Engineer: The target is an OsmC family protein from Bacteroidota, possibly a single domain of it: MENLLDKKVNGFVIEDITSTIKAIQESPSIAKFEFRVRNKWVSAGHNQSTVKDFYGGGQEDESREKAWVFDNGEPPILLGKNEGANPVEYLLSALSGCMTTTIALHAAANGIHIDSIESKFEGHLDVQGFLGLNEQIRNGYQDIRVNFKIKGDLSEEQEKQLLDFAYKSPVFDVVTNKVPVEVNVSLN

The starting antibody Fv, with heavy (HC) and light (LC) chains each numbered sequentially, is: VH: QVQLKQSGAELVRPGASVKLSCKASGYTFYKSYFNWLKKRPGQGLEWIARIFAYPGGTYYNENFKDKATLTAEKSSSNVYMQLSSLTSEDSAVYFCARELNNFEDFFGYALDVWGTGTTVTVSS VL: DIVMTQSQKFMSTSGGDRVSITCKTSQNLRNYVAWFQQKPGQSPKLLIYSASNRHTGVSDRFTGSGSGTEFIFTISYAQSEDLADYFCHQGYWAPSTFGAGTKLELK

Predicted complex (target, then binder):
């Protein structure tokens, strides 16, 4: 018989979940995180975003030996050379990754086993807004559609729970609610 | 079997508001976009707006943004459309319709289940 | 807005013939065009979606074809129950838009 503290659900060790929750309850300050990105323009629509160290768990986290480097690019129709995915595509990638992990983690914490999770994302954007050609067209996505295909031995109530979990995603929150963004420019 | 049941006919005065309902099966309610459409005699269908009923995100045709308001009620599996400041131009049959949802066909964008329609008559 | 143009407002049939209705679109829609049938006093009925896929329960006499900016709806053997309005639709880009329709009549 497997020990419940060592049991995995959806790839998470349950003891790790419960221990993490307990640690945060005892010291809420360790739940505060600062994530960072540096970006350098290369040429035209090509630029590179780099992530490595972050603050979390009450300290500077230096556990990543190498940075992740993401090339941002544009397709030729938008005057680029496809040096990387479009930033608006990276937004969908971040949203999909965050929602998927949120479903898997919250399901595990509630004893809900999932066999598979697949998803498709589509965002509709009219660049006339970005280009300033029509003031009635917003700059960003006009809408984003999300479809999840989740397999498992799940009740109708559990299916609704999984949807509730998806909506707890921090990236979903940022996409559906305003977050203050303040920009300062230095010319030297 | 998926069905959309719409509320009954409305006879209203100019300047008033009316709230139309569309009841879906509980299963359909969580998985579908619901669209509202206007049909006047001798004219084609006009798309008004859509709602993803849970969590309630909406998208409106610009021509109806100041006319129509879509809401959803989770407990009853109803979607609603309120029409405000009614005029004779708002006299029409109003349909609710569900979008086809098939993971294999990347959304589909077709309207596979329709309500029977609600006739709104704005009298002078 | 994307314009869905059905140039024929009326079409006639003697029964048993092949009827084709064209929908031209102001923008490339890939295959995201649907075809509907509507009889007087009834709700529209989905016949074809994604240009060529028959909806569940639709007779194989109804077919759709085309892509990009031109789409064709065909009734291979017209019958009296096929006398109705037929219109194309796109929901790919908001606002969702419809063709004005083609009425199939008895000659």
């Amino acid at each position: 018989m497997e020990n419940l503290l060592d049991k995995k659900v959806n790839g998470f060790v349950i003891e790790d979940i419960t221990s993490t929750i307990k640690a945060i309850q005892e010291s809420p300050s360790i739940a505060k995180f600062e994530f960072r990105v540096r970006n350098k323009w290369v040429s035209a629509g090509h630029n590179q975003s780099t992530v490595k160290d972050f603050y979390g768990g009450g300290q500077e986290d230096e556990s990543r030996e190498k940075a992740w480097v993401f090339d941002n690019g544009e397709p030729p129709i938008l005057l680029g050379k496809n040096e990387g995915a479009n930033p608006v595509e990276y937004l969908l990638s971040a949203l999909s990754g965050c929602m998927t992990t949120t479903i898997a983690l919250h399901a595990a914490a509630n004893g809900i086993h999932i066999d598979s999770i697949e998803s498709k994302f589509e965002g509709h954007l009219d660049v006339q807004g970005f280009l300033g050609l029509n003031e009635q067209i917003r700059n960003g996505y006009q809408d984003i559609r999300v479809n999840f295909k989740i397999k498992g031995d799940l009740s109708e109530e559990q299916e609704k729970q999984l949807l509730d979990f998806a909506y707890k995603s921090p990236v979903f929150d940022v996409v559906t609610n305003k977050v203050p963004v303040e920009v300062n420019v230095s010319l030297n | 079997q998926v069905q959309l049941k719409q509320s009954g006919a409305e006879l209203v005065r100019p300047g008033a508001s009316v709230k139309l309902s569309c009841k879906a099966s509980g299963y359909t309610f969580y998985k579908s976009y619901f669209n509202w459409l206007k049909k006047r005699p001798g004219q084609g269908l006009e798309w008004i707006a859509r709602i993803f009923a849970y969590p309630g995100g909406t998208y409106y045709n610009e021509n109806f943004k100041d006319k129509a308001t879509l809401t959803a009620e989770k407990s009853s599996s109803n979607v609603y459309m309120q029409l405000s400041s009614l005029t004779s131009e708002d006299s029409a049959v109003y349909f609710c319709a569900r979008e086809l949802n098939n993971f294999e066909d990347f959304f589909g964008y077709a309207l596979d289940v329709w309500g029977t329609g609600t006739t709104v008559t704005v009298s002078s | 807005d994307i314009v869905m143009t059905q140039s024929q407002k009326f079409m006639s049939t003697s029964g048993g013939d092949r009827v084709s209705i064209t929908c031209k679109t102001s923008q490339n829609l890939r295959n995201y065009v649907a075809w509907f049938q509507q009889k007087p006093g009834q709700s529209p009925k989905l016949l074809i979606y994604s240009a060529s896929n028959r909806h569940t329960g639709v007779s194989d006499r109804f077919t759709g074809s085309g892509s990009g900016t031109e789409f064709i709806f065909t009734i291979s053997y017209a019958q009296s129950e096929d006398l109705a309005d037929y219109f194309c639709h796109q929901g790919y880009w908001a606002p969702s838009t419809f063709g004005a329709g083609t009425k199939l009549e008895l000659k």

Where does it sit?

Analyst: Across target strands that carry Lys120, His124, Asp143 and Arg145, and a helical stretch from Glu156 to Tyr167. Both the structures and the binding effects here are computed, not measured.

Engineer: HC Arg50 in CDR-H2 forms a salt bridge with target Asp143 but lies near target Arg145. Arginine 50 to glutamate: keep or toss?

Analyst: Toss; predicted binding worsens. Glutamate pairs with Arg145 but puts a negative charge beside Asp143, and HC Tyr59 leaves target Gln142. Matching Asp143 seems to matter more, perhaps because HC Glu99 already pairs with Arg145.

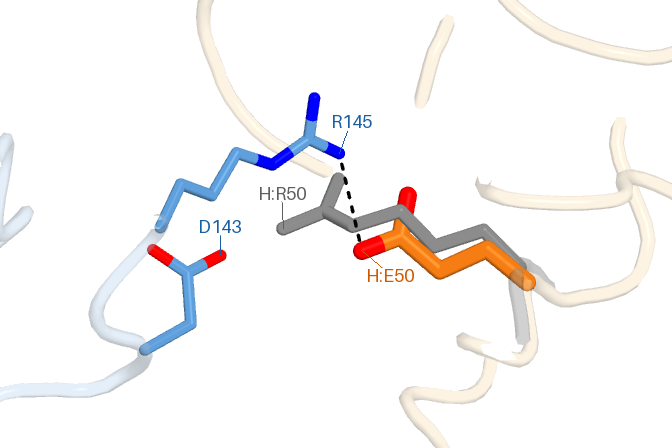
HC arginine 50 to glutamate near Asp143 and Arg145, with the old side chain gray, the new one orange and target residues blue. In every panel, a dashed line is a polar contact in that particular model; a bond that most other predictions lack is treated as absent in the text.

Engineer: HC Tyr59, in the same loop, rests against target Gln142. Would tyrosine 59 to proline compromise the binder's hold?

Analyst: Yes, severely, by the prediction. Proline makes no lasting contact, and HC Phe103 comes off target Asn147. Proline's constrained backbone and missing amide hydrogen may distort CDR-H2.

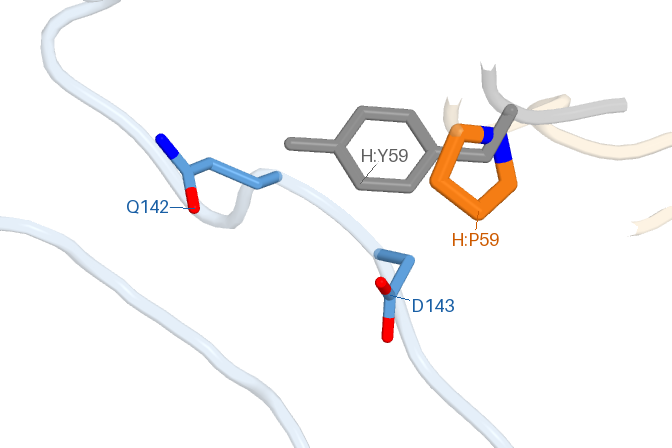
HC tyrosine 59 to proline, with target Gln142 and Asp143.

Engineer: HC Tyr109 in CDR-H3 hydrogen-bonds to target Glu122 and His124 and lies against Arg145. How does binding shift, if at all, with tyrosine 109 to aspartate?

Analyst: Downward, in the model. Those contacts all disappear. Aspartate is probably too short to reach, and its charge is a poor match for Glu122.

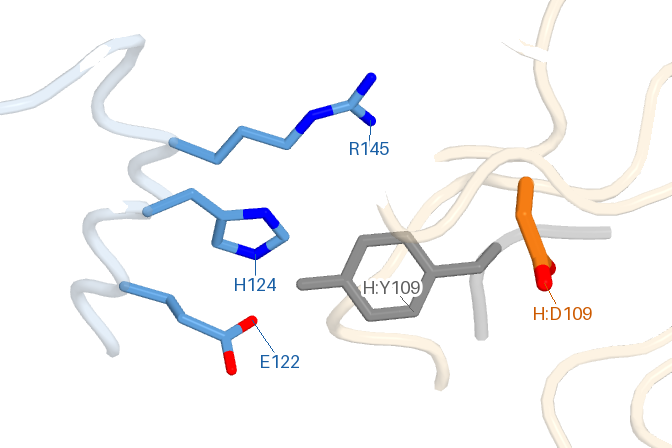
HC tyrosine 109 to aspartate, with target Glu122, His124 and Arg145.

Engineer: HC Tyr30 in CDR-H1 leans on target Lys160. Characterise the outcome of tyrosine 30 to aspartate.

Analyst: Impaired predicted binding. Aspartate touches target Leu163 rather than pairing with Lys160, and CDR-H3 loses polar links to target Lys120, Glu122 and Lys149. The ring may help seat the binder by covering the lysine's hydrocarbon stem.

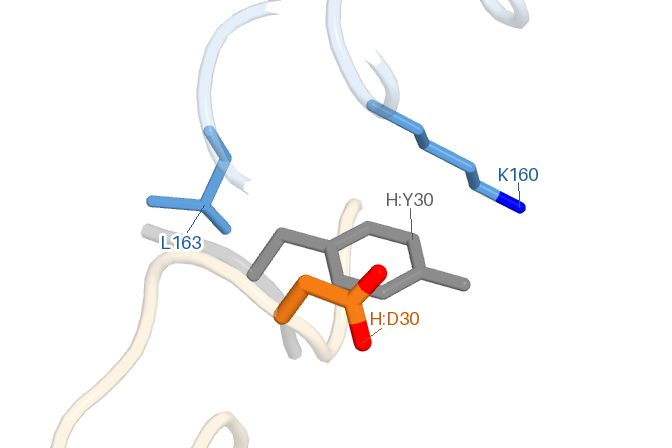
HC tyrosine 30 to aspartate, with target Lys160 and Leu163.

Engineer: Take that same HC residue on target Lys160. Tyrosine 30 to arginine: keep or toss?

Analyst: Toss; modelled binding declines. Arginine forms a salt bridge with target Asp164, but HC Tyr54 loses its contacts with Asp164 and Leu163. The new pair apparently comes at a neighbour's expense, and neither charge substitutes for the ring.

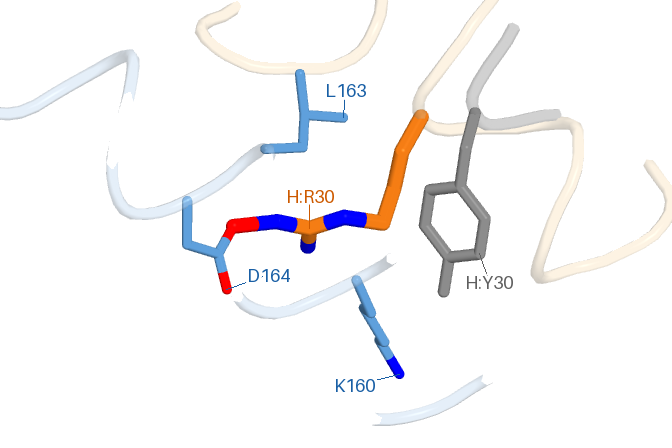
HC tyrosine 30 to arginine, with target Lys160, Leu163 and Asp164.

Engineer: LC Trp93 in CDR-L3 covers target His124 and Leu125. Would tryptophan 93 to serine loosen the hold?

Analyst: Yes, the predicted loss is large. The model cannot place this variant reliably, so its contacts are unknown. Serine presumably offers too little surface to replace the indole.

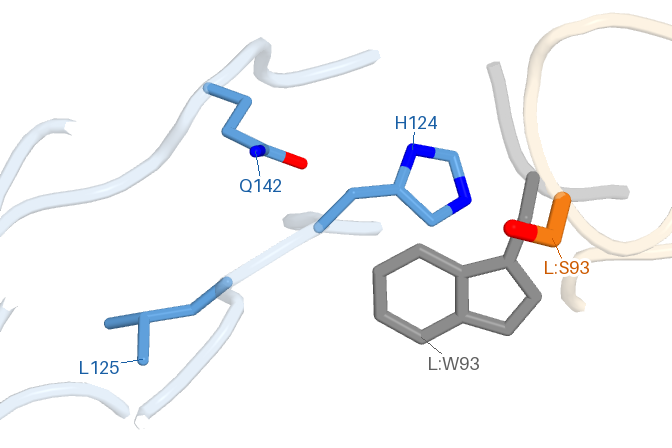
LC tryptophan 93 to serine, with target His124, Leu125 and Gln142.

Engineer: HC Lys31 in CDR-H1 makes a salt bridge with target Glu159. Which way does binding move with lysine 31 to leucine?

Analyst: It is predicted to fall. Leucine settles against target Leu163, while HC Tyr54 lets go of Leu163 and Asp164. HC Tyr27 reaches target Lys160 and HC Lys74 pairs with Asp164, but these gains seem not to repay the losses.

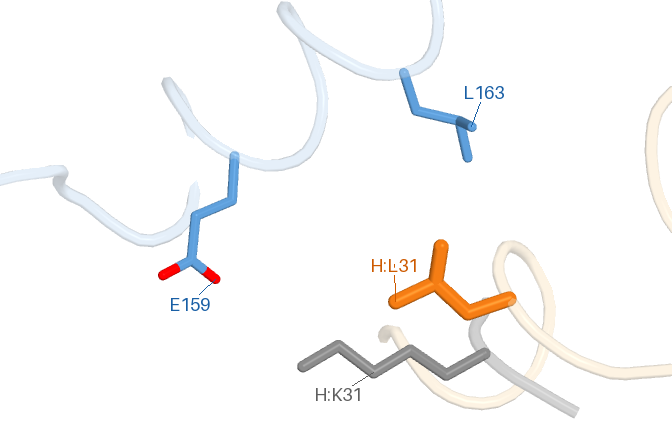
HC lysine 31 to leucine, with target Glu159 and Leu163.

Engineer: LC Tyr32 in CDR-L1 has no persistent contact with the target. What is the outcome of tyrosine 32 to lysine?

Analyst: Improved predicted binding, and this variant becomes the running best. Lysine makes no lasting contact either, so the contacts don't explain the gain.

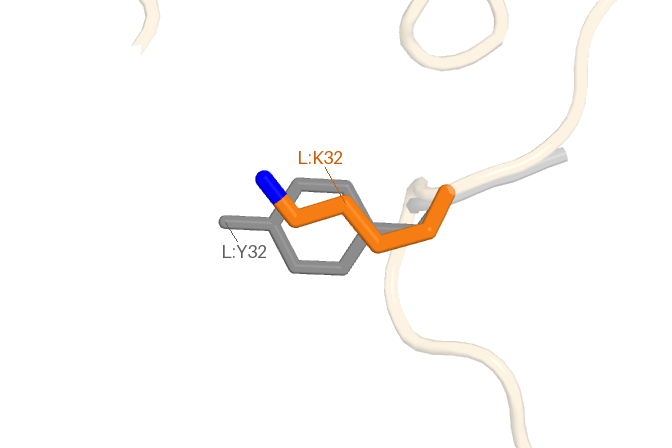
LC tyrosine 32 to lysine, with no target residue near enough to draw.

Engineer: Back to HC Tyr109, against target Glu122, His124 and Arg145. Tyrosine 109 to tryptophan: keep or toss?

Analyst: Toss; computed binding is weaker than the running best. Tryptophan stays against Arg145, which HC Arg50 now also touches, but the hydrogen bonds go. As aspartate loses them too, tyrosine's reach and hydroxyl may be what suit this spot.

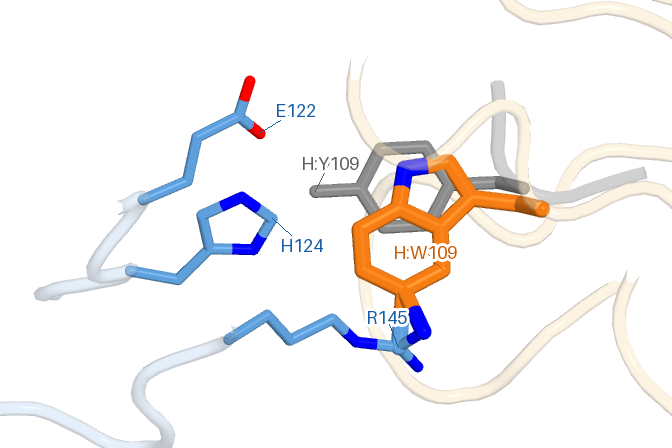
HC tyrosine 109 to tryptophan, with target Glu122, His124 and Arg145.

Engineer: HC Lys31 still pairs with target Glu159. Would lysine 31 to asparagine compromise the hold?

Analyst: Yes, it is expected to. Asparagine finds no stable partner, and CDR-H3 contacts rearrange, with HC Glu104 switching from target Lys149 to Lys120. Both neutral replacements forfeit the Glu159 bridge, suggesting that the positive charge matters.

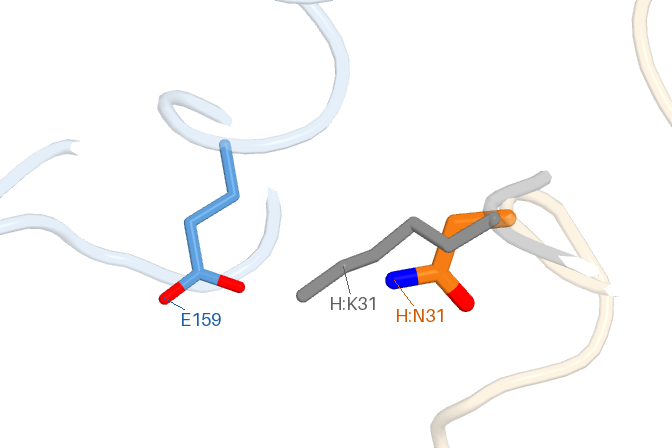
HC lysine 31 to asparagine, with target Glu159.

Engineer: LC Tyr92 in CDR-L3 lies against target His124 and shares a backbone hydrogen bond with it. How does binding shift with tyrosine 92 to phenylalanine?

Analyst: Downward, according to the prediction. Phenylalanine keeps both interactions, so the contacts leave the cost of removing the hydroxyl unexplained.

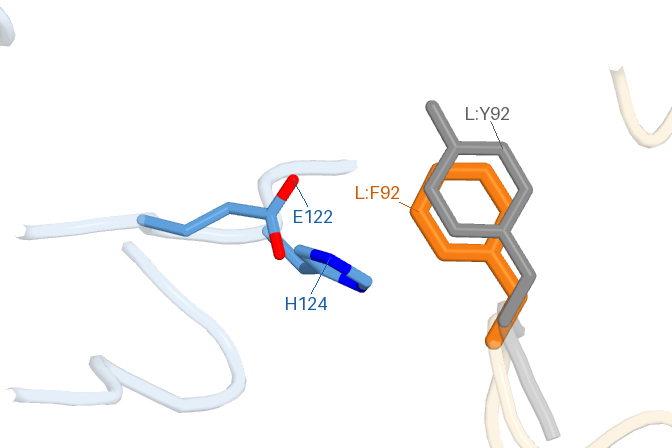
LC tyrosine 92 to phenylalanine, with target Glu122 and His124.

Engineer: HC Pro55 in CDR-H2 sits against target Tyr167. Characterise the outcome of proline 55 to lysine.

Analyst: Stronger predicted binding, so it joins LC Lys32 in the running best. Lysine keeps the Tyr167 contact and adds a salt bridge to target Asp164. That likely outweighs HC Tyr54 leaving Tyr167 and HC Tyr59 leaving target Gln142.

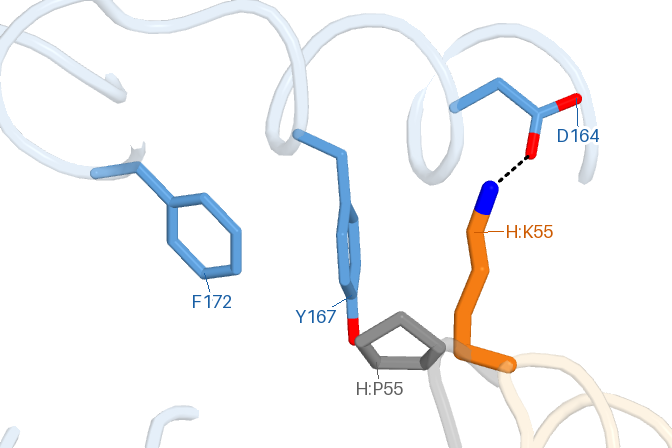
HC proline 55 to lysine, with target Asp164, Tyr167 and Phe172.

Engineer: In the running best, HC Glu104 in CDR-H3 pairs with target Lys120. Glutamate 104 to threonine: keep or toss?

Analyst: Toss; modelled binding worsens. Threonine only grazes Lys120. Being shorter and neutral, it cannot form the salt bridge, which probably accounts for the drop.

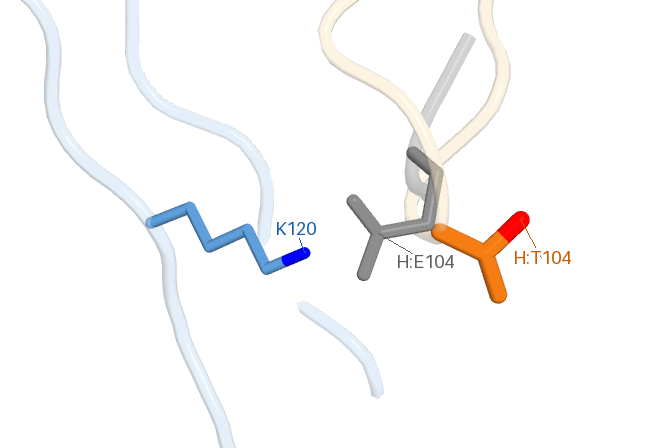
HC glutamate 104 to threonine, with target Lys120.

Engineer: HC Lys55 engages target Asp164 and Tyr167. Would lysine 55 to asparagine weaken the hold?

Analyst: Yes, sharply, in the prediction. Asparagine still touches Tyr167 and HC Tyr54 returns there, but the salt bridge is gone and HC Tyr59 comes away from target Asp143. Proline, asparagine and lysine all contact Tyr167, so pairing with Asp164 looks like lysine's advantage.

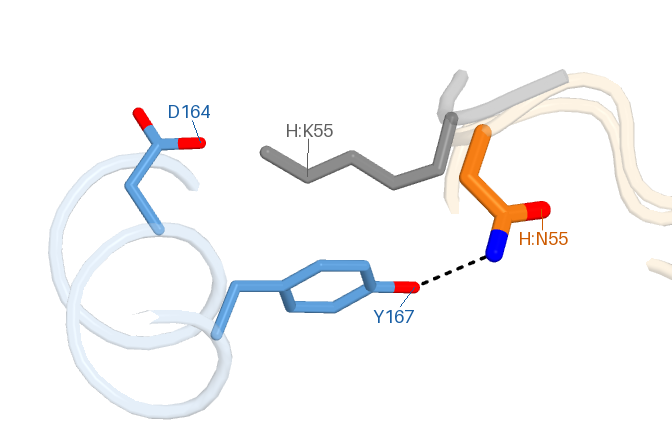
HC lysine 55 to asparagine, with target Asp164 and Tyr167.

Engineer: HC Tyr59 rests on target Asp143 in the running best. Does binding shift with tyrosine 59 to lysine?

Analyst: Predicted binding stays about level, and tyrosine is retained. Lysine forms a salt bridge with Asp143, apparently an even trade for the ring's packing. This suggests that proline's cost here comes from its backbone more than from losing tyrosine.

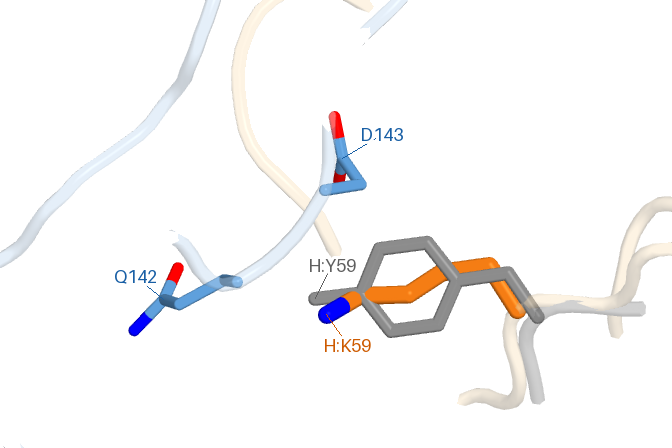
HC tyrosine 59 to lysine, with target Gln142 and Asp143.

Engineer: HC Tyr54 in CDR-H2 lies against target Leu163 and hydrogen-bonds to Asp164. Characterise the outcome of tyrosine 54 to threonine.

Analyst: Greatly impaired predicted binding. Threonine hydrogen-bonds to target Tyr167 instead. HC Lys55 loses its Asp164 bridge, HC Lys31 its packing on target Glu159, and HC Phe107 its contact with target Val146. The tyrosine probably positions its neighbours as well as gripping the helix.

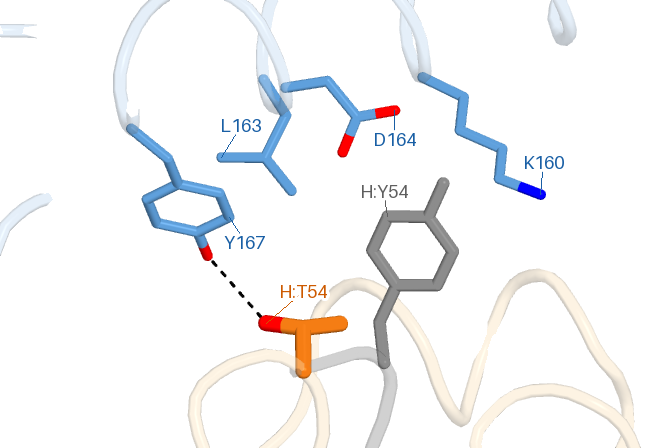
HC tyrosine 54 to threonine, with target Lys160, Leu163, Asp164 and Tyr167.

Engineer: Which design is best overall?

Analyst: The one with LC tyrosine 32 to lysine and HC proline 55 to lysine. Its predicted binding is far better than the start's, with moderate confidence in the modelled interface.

Its sequence is: VH: QVQLKQSGAELVRPGASVKLSCKASGYTFYKSYFNWLKKRPGQGLEWIARIFAYKGGTYYNENFKDKATLTAEKSSSNVYMQLSSLTSEDSAVYFCARELNNFEDFFGYALDVWGTGTTVTVSS VL: DIVMTQSQKFMSTSGGDRVSITCKTSQNLRNKVAWFQQKPGQSPKLLIYSASNRHTGVSDRFTGSGSGTEFIFTISYAQSEDLADYFCHQGYWAPSTFGAGTKLELK

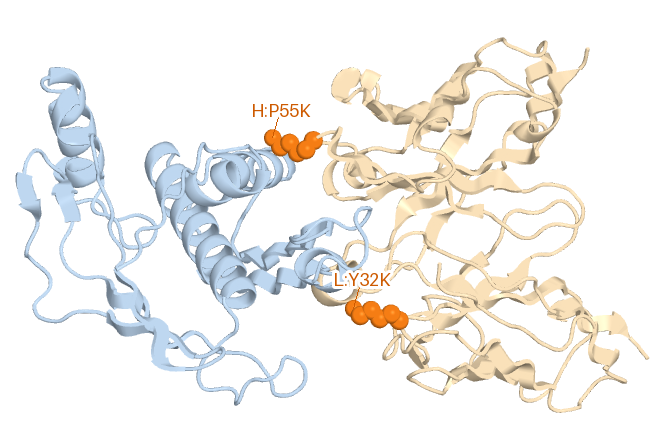
The whole final complex, with the target pale blue, the binder pale orange and side chains that differ from the start as orange spheres.

Engineer: So what does this target want from a binder?

Analyst: Along the target helix, the predictions favor tyrosines at HC 30 and 54, against Lys160 and Leu163, and lysines at HC 31 and 55, paired with Glu159 and Asp164.

On the target strands, they favor HC Arg50 opposite Asp143, HC Glu104 opposite Lys120, and LC Tyr92 and Trp93 on His124. Tyrosine is preferred at HC 109, though in the final model it keeps only its Arg145 contact. HC 59 accepts tyrosine or lysine, and LC 32 prefers lysine for unclear reasons. HC Phe103, Phe106 and Phe107 cover much of the strand surface, and HC Glu99 pairs with Arg145, but their importance is untested.

The predictions argue against shrinking the contacting aromatics, neutralising paired charges, putting proline at HC 59, or adding a salt bridge that displaces HC Tyr54 from Leu163 and Asp164.